Interviewer: The target is a CENP-V/GFA domain-containing protein from Sphingomonadales.

Target sequence: MADDILISTCQCGKVQCQGVGRPIISGVCYCDDCQAGADMVEALDGAAQVRDDDGGSHYLTYRDDRFSCTKRADLLRAYKNRPDAPTDRMVASCCNTAMFLKFSKGHWTSAYARRFEGDAPSVEMRTQMRFRDSDLPLPDDAPNYQTFGVRLFWRLLTSRIAMIFG

Starting minibinder sequence: QPFRVSVRELTRLFRRNLRRIMDYLFGFDDDEMFDDIFEGDDLNEELVDELERLFRQWVRRLLARGQARIVQRIYQLFQRIVRQQ

Designer: Every structure and outcome discussed here is computed, not measured.

Interviewer: What does E39R/D42E do in the binder's loop?

Designer: It is predicted to be harmless, but no better, so the starting design remains the parent. Neither position holds a steady contact before or after, which may explain why even a charge reversal passes unnoticed.

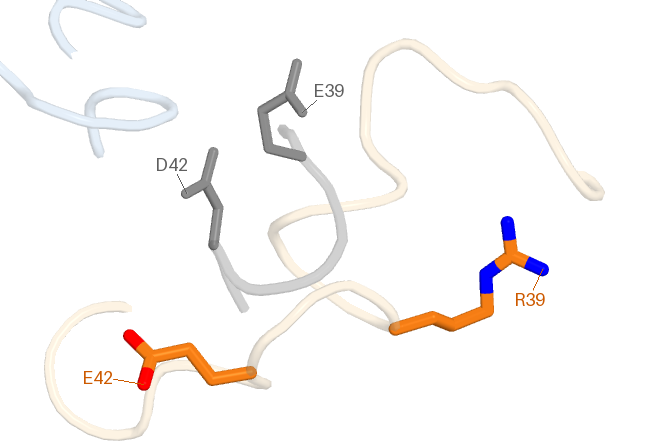
E39R/D42E, with old side chains gray and new ones orange; target residues, blue when shown, are too distant to appear. In every panel, a dashed line is a polar contact in that particular model; only those that persist from model to model count as bonds in the text.

Interviewer: And E32K/E39R, also in the loop?

Designer: Predicted affinity is about the same. K32 forms salt bridges with target D32 and D33, whereas R39 sits near the target's similarly charged R130. Attraction and repulsion may offset each other, and the parent stays.

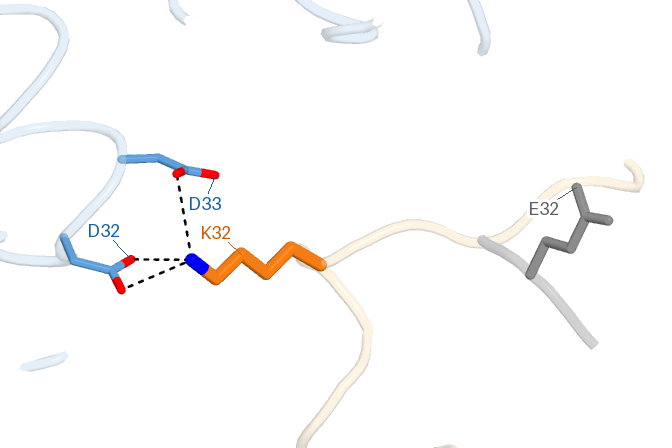
E32K beside target D32 and D33.

Interviewer: What about F38M/E39V?

Designer: The modelled interface holds level, so neither mutation is kept. Loop residue F38 only grazes target F153, and neither replacement engages the target, so there seems little to lose.

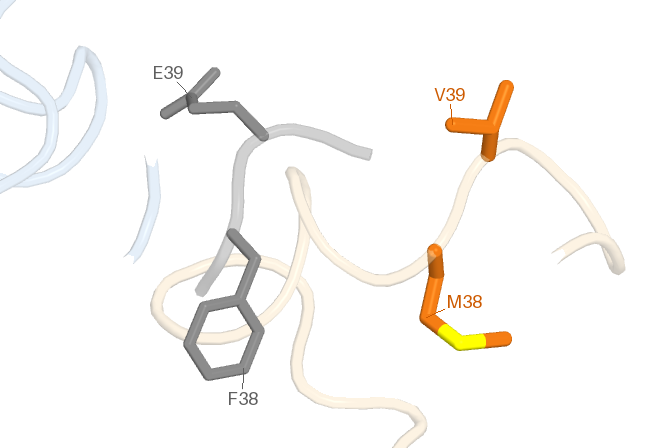
F38M/E39V, with no target residue close enough to draw.

Interviewer: How does Y24I fare, in the first helix?

Designer: It is predicted to be harmless, and the parent stands. Isoleucine gives up tyrosine's faint touch on target I164, suggesting that the ring contributes little.

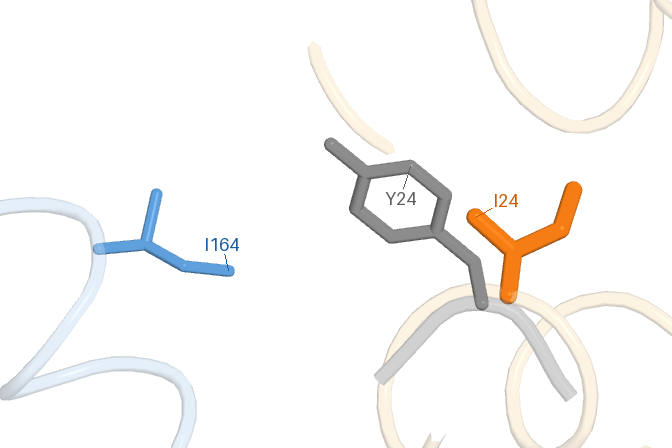
Y24I with target I164.

Interviewer: And E39S, back in the loop?

Designer: Predicted affinity hardly moves, so E39 stays. Serine, like glutamate, finds no lasting partner on the target.

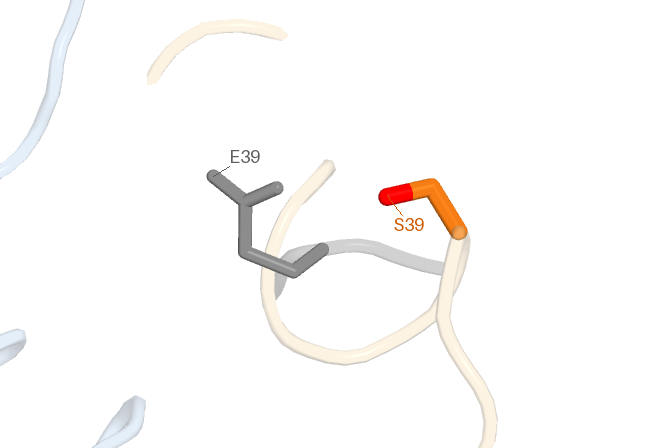
E39S, with no target residue in range.

Interviewer: What happens with G27L/E46V?

Designer: The pair is predicted to be harmless and is not carried forward. Loop position 27 skims target K105 as either glycine or leucine, and position 46 in the second helix remains unengaged. The added hydrophobic groups apparently find nothing to cover.

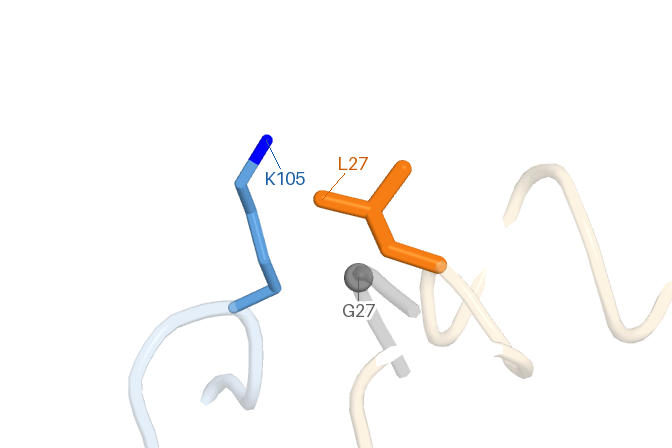
G27L near target K105.

Interviewer: And L25G/D36E?

Designer: The modelled interface is about as good as the parent's, which stays. In the first helix, glycine loses leucine's packing against target L157, R160 and I161 but retains the backbone hydrogen bond to R160. The binder shifts, and its loop makes possibly compensating contacts, including E36 with target T147 and F28 with target F153.

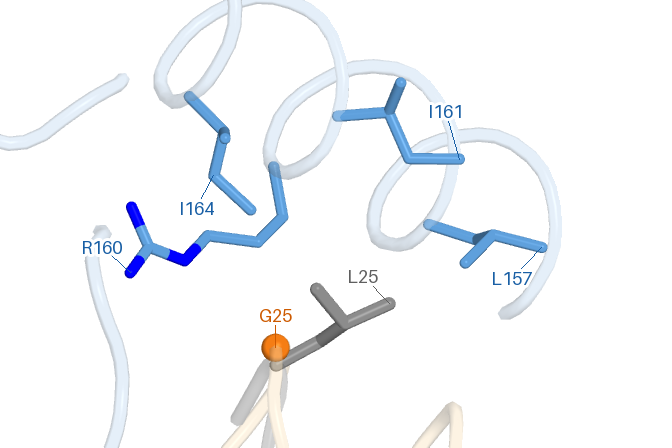
L25G with target L157, R160, I161 and I164.

Interviewer: What does F34H do?

Designer: Predicted affinity is essentially unchanged, and F34 stays. The more polar histidine loses the aromatic contact with target F153. Elsewhere in the loop, D29 meets target K105 and E32 meets target D33, perhaps making up the difference.

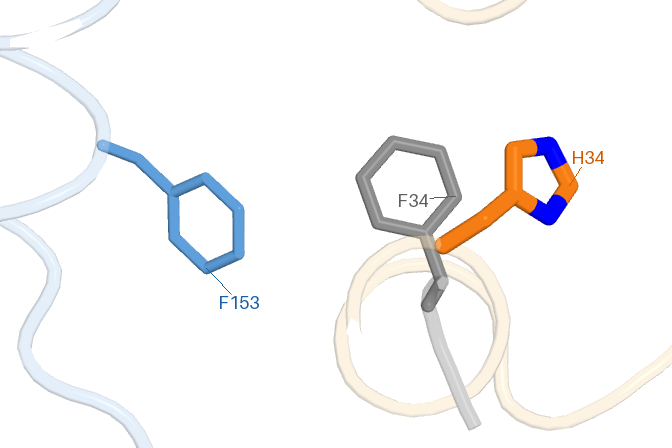
F34H with target F153.

Interviewer: How about F28P?

Designer: It is predicted to be harmless, without displacing the parent. Phenylalanine in this loop position lies against target F103 and G106, while proline merely brushes target K105. New contacts from binder F26 to target R160 and binder F34 to target W108 may balance that loss.

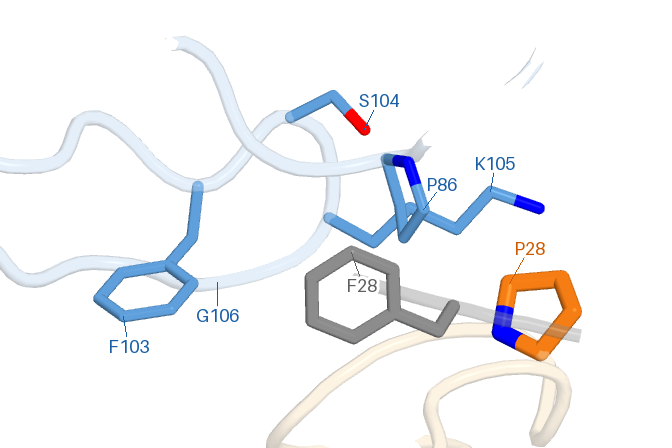
F28P with target P86, F103, S104, K105 and G106.

Interviewer: And L25V?

Designer: The modelled interface neither improves nor deteriorates, so leucine stays. The smaller valine still reaches target L157, R160 and I161 and preserves the backbone hydrogen bond.

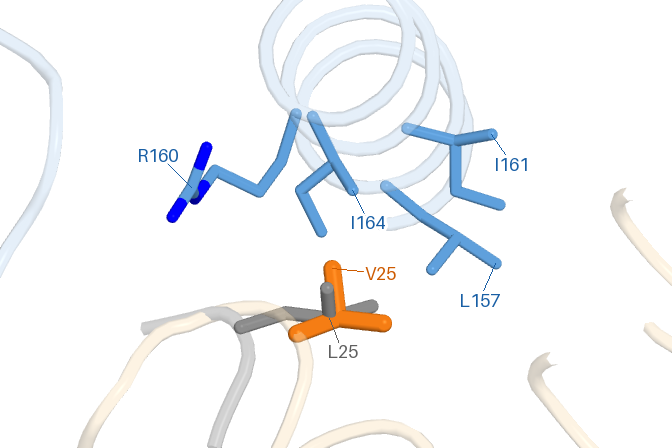
L25V with target L157, R160, I161 and I164.

Interviewer: What about M22K, in the first helix?

Designer: Predicted affinity is higher, and this mutant becomes the parent. Lysine rests against target F153 as methionine does, presumably through its hydrocarbon stem. Binder L18 now also reaches F153, and binder D36 hydrogen-bonds to target T147, so the benefit may be indirect.

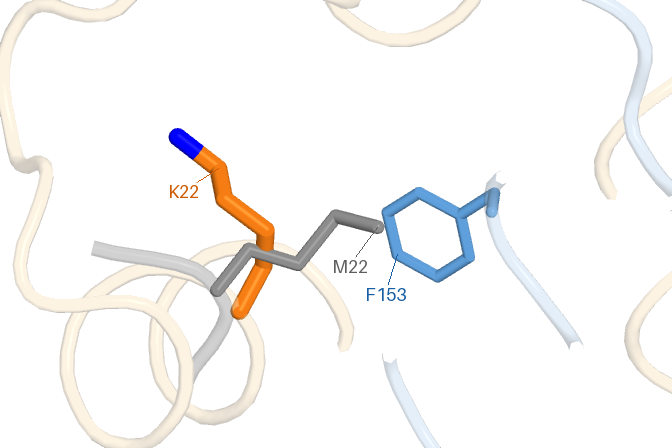
M22K beside target F153.

Interviewer: What does D35P do on that parent?

Designer: It is predicted to be harmless but offers no advantage, so D35 stays. Neither residue at this loop position steadily touches the target, although nearby binder M33 gains a contact with target W108.

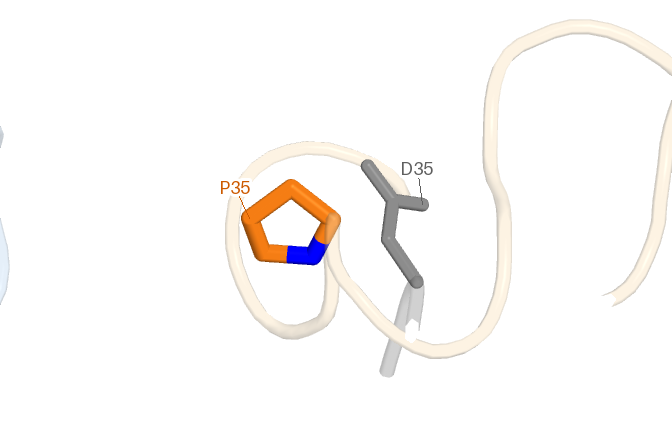
D35P, with no target residue near enough to show.

Interviewer: And L10F, in the first helix?

Designer: Predicted affinity stays level, and the parent is unchanged. Neither side chain engages the target. The third helix gains contacts with target I161 and I164, while binder D36 lets go of target T147, possibly an even trade.

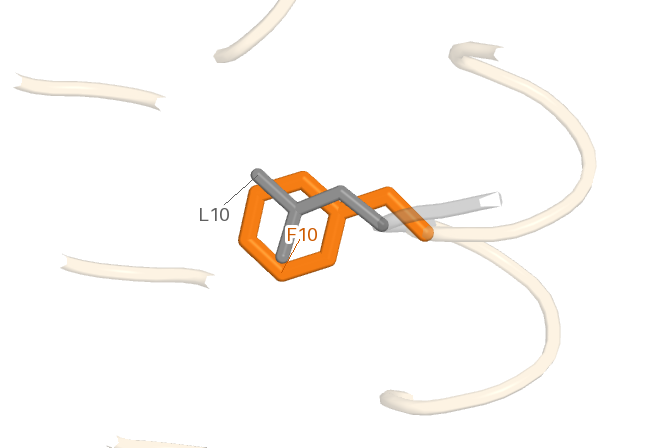
L10F, with no target residue in range.

Interviewer: How does L77F fare, in the third helix?

Designer: The modelled interface deteriorates, so L77 stays. Phenylalanine keeps leucine's contact with target F165 and adds target I164, so the contacts do not explain the decline. The larger, stiffer ring may simply fit less comfortably.

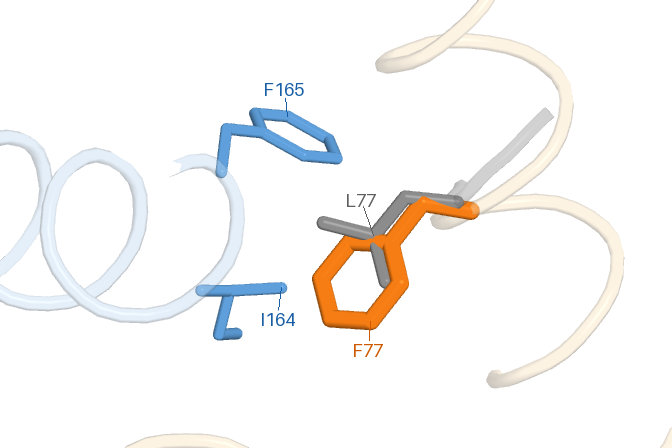
L77F with target I164 and F165.

Interviewer: And L47A, in the second helix?

Designer: That is predicted to be harmless, and it is not kept. Alanine scarcely reaches target V150, which leucine covers, and binder D36 loses its hydrogen bond to target T147. Gains such as a salt bridge from binder E50 to target R151 may compensate.

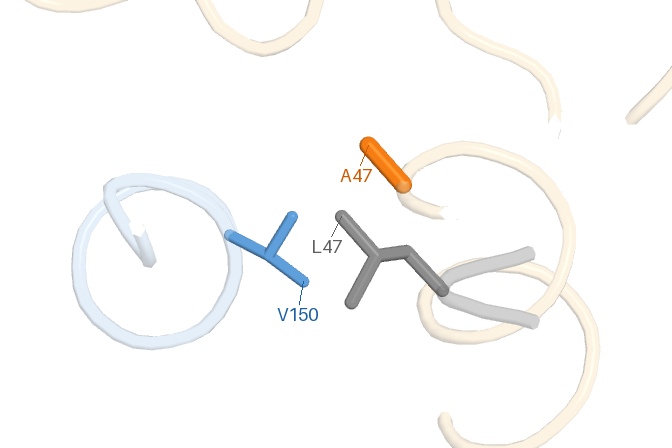
L47A near target V150.

Interviewer: What about F28P/D30S?

Designer: Predicted affinity is much higher, making this the new parent. Proline surrenders the ring's contacts with target F103, G106 and W108. However, S30 settles against F103, where aspartate has no steady partner; binder M33 joins it, and binder F26 reaches target G106 and R160. A stiffer backbone and one less charge may let the loop seat differently. F28P alone is neutral on the earlier parent and D30S never appears alone, so the credit belongs to the pair.

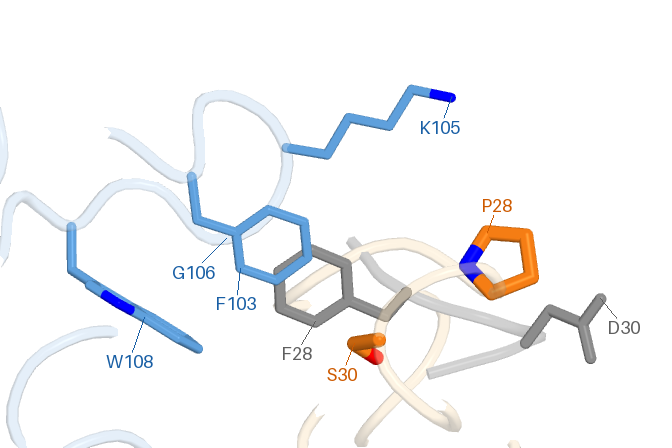
F28P/D30S with target F103, K105, G106 and W108.

Interviewer: And L25E/I70Y?

Designer: Together they are predicted to be harmful, and the parent stays. E25 forms a salt bridge with target R160 but loses the backbone hydrogen bond and the contact with target I161. In the third helix, Y70 leans more fully on target F165 than isoleucine does. Binder F26 and F34 also lose target G106 and W108, respectively. Placing a charge against a hydrophobic patch may be costly, but either mutation could be responsible.

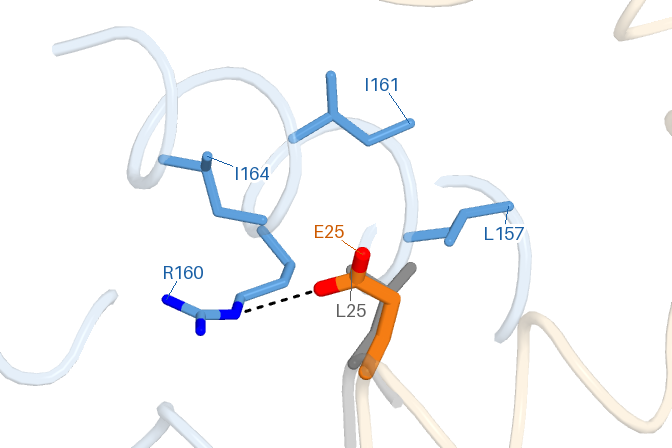
L25E with target L157, R160, I161 and I164.

Interviewer: What does D35P do on the current parent?

Designer: Here it is predicted to be helpful, and it is kept. Aspartate only grazes target Q128, whereas proline's nonpolar ring lies against target F148. Binder I37 also reaches F148, and binder D36 trades its hydrogen bond with target T147 for one with Q128. Since D35P is neutral before F28P/D30S, those mutations probably position the loop so that proline can meet the target.

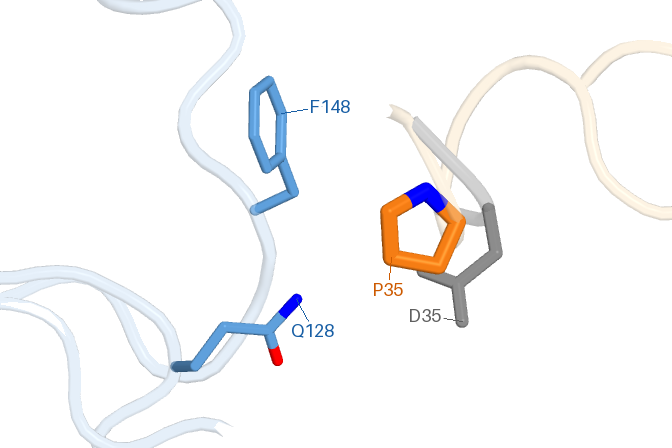
D35P with target Q128 and F148.

Interviewer: Which design ranks highest overall?

Designer: The one carrying M22K/F28P/D30S/D35P, whose predicted affinity is much higher than the starting design's.

Its sequence: QPFRVSVRELTRLFRRNLRRIKDYLFGPDSDEMFPDIFEGDDLNEELVDELERLFRQWVRRLLARGQARIVQRIYQLFQRIVRQQ

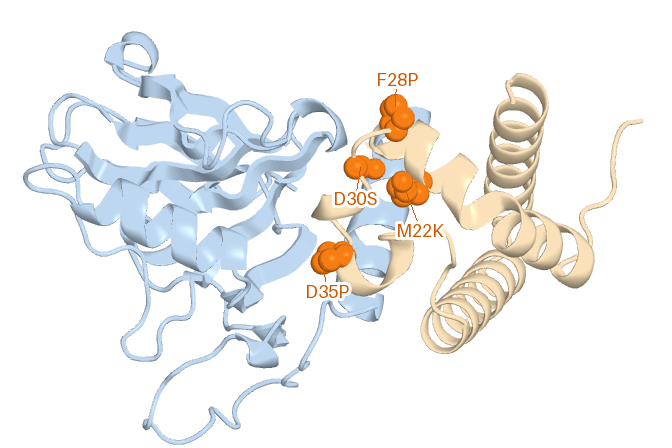
The whole final complex, with the target pale blue, the binder pale orange and side chains that differ from the start as orange spheres.

Interviewer: What does this target want from a binder?

Designer: The predictions favor hydrophobic side chains along the target's helical surface from V150 to F165. From the binder's first helix, F14, L25 and F26 cover target L157, with F26 also reaching W108 and F153. From the second, L51, L54, F55 and W58 gather around target V150, F153 and W154, and from the third, I74 and L77 meet target F165. At binder position 22, lysine is preferred to methionine.

In the binder's loop, they favor P28 with S30, and P35 in that setting. Nonpolar M33, F34, P35 and I37 then cover the target's aromatic F103, W108, F148 and F153, while acidic E32 and D36 pair with target R82 and R130. They disfavor phenylalanine at binder position 77 and the combination of E25 with Y70, and they offer little reward for changing side chains that stay clear of the target.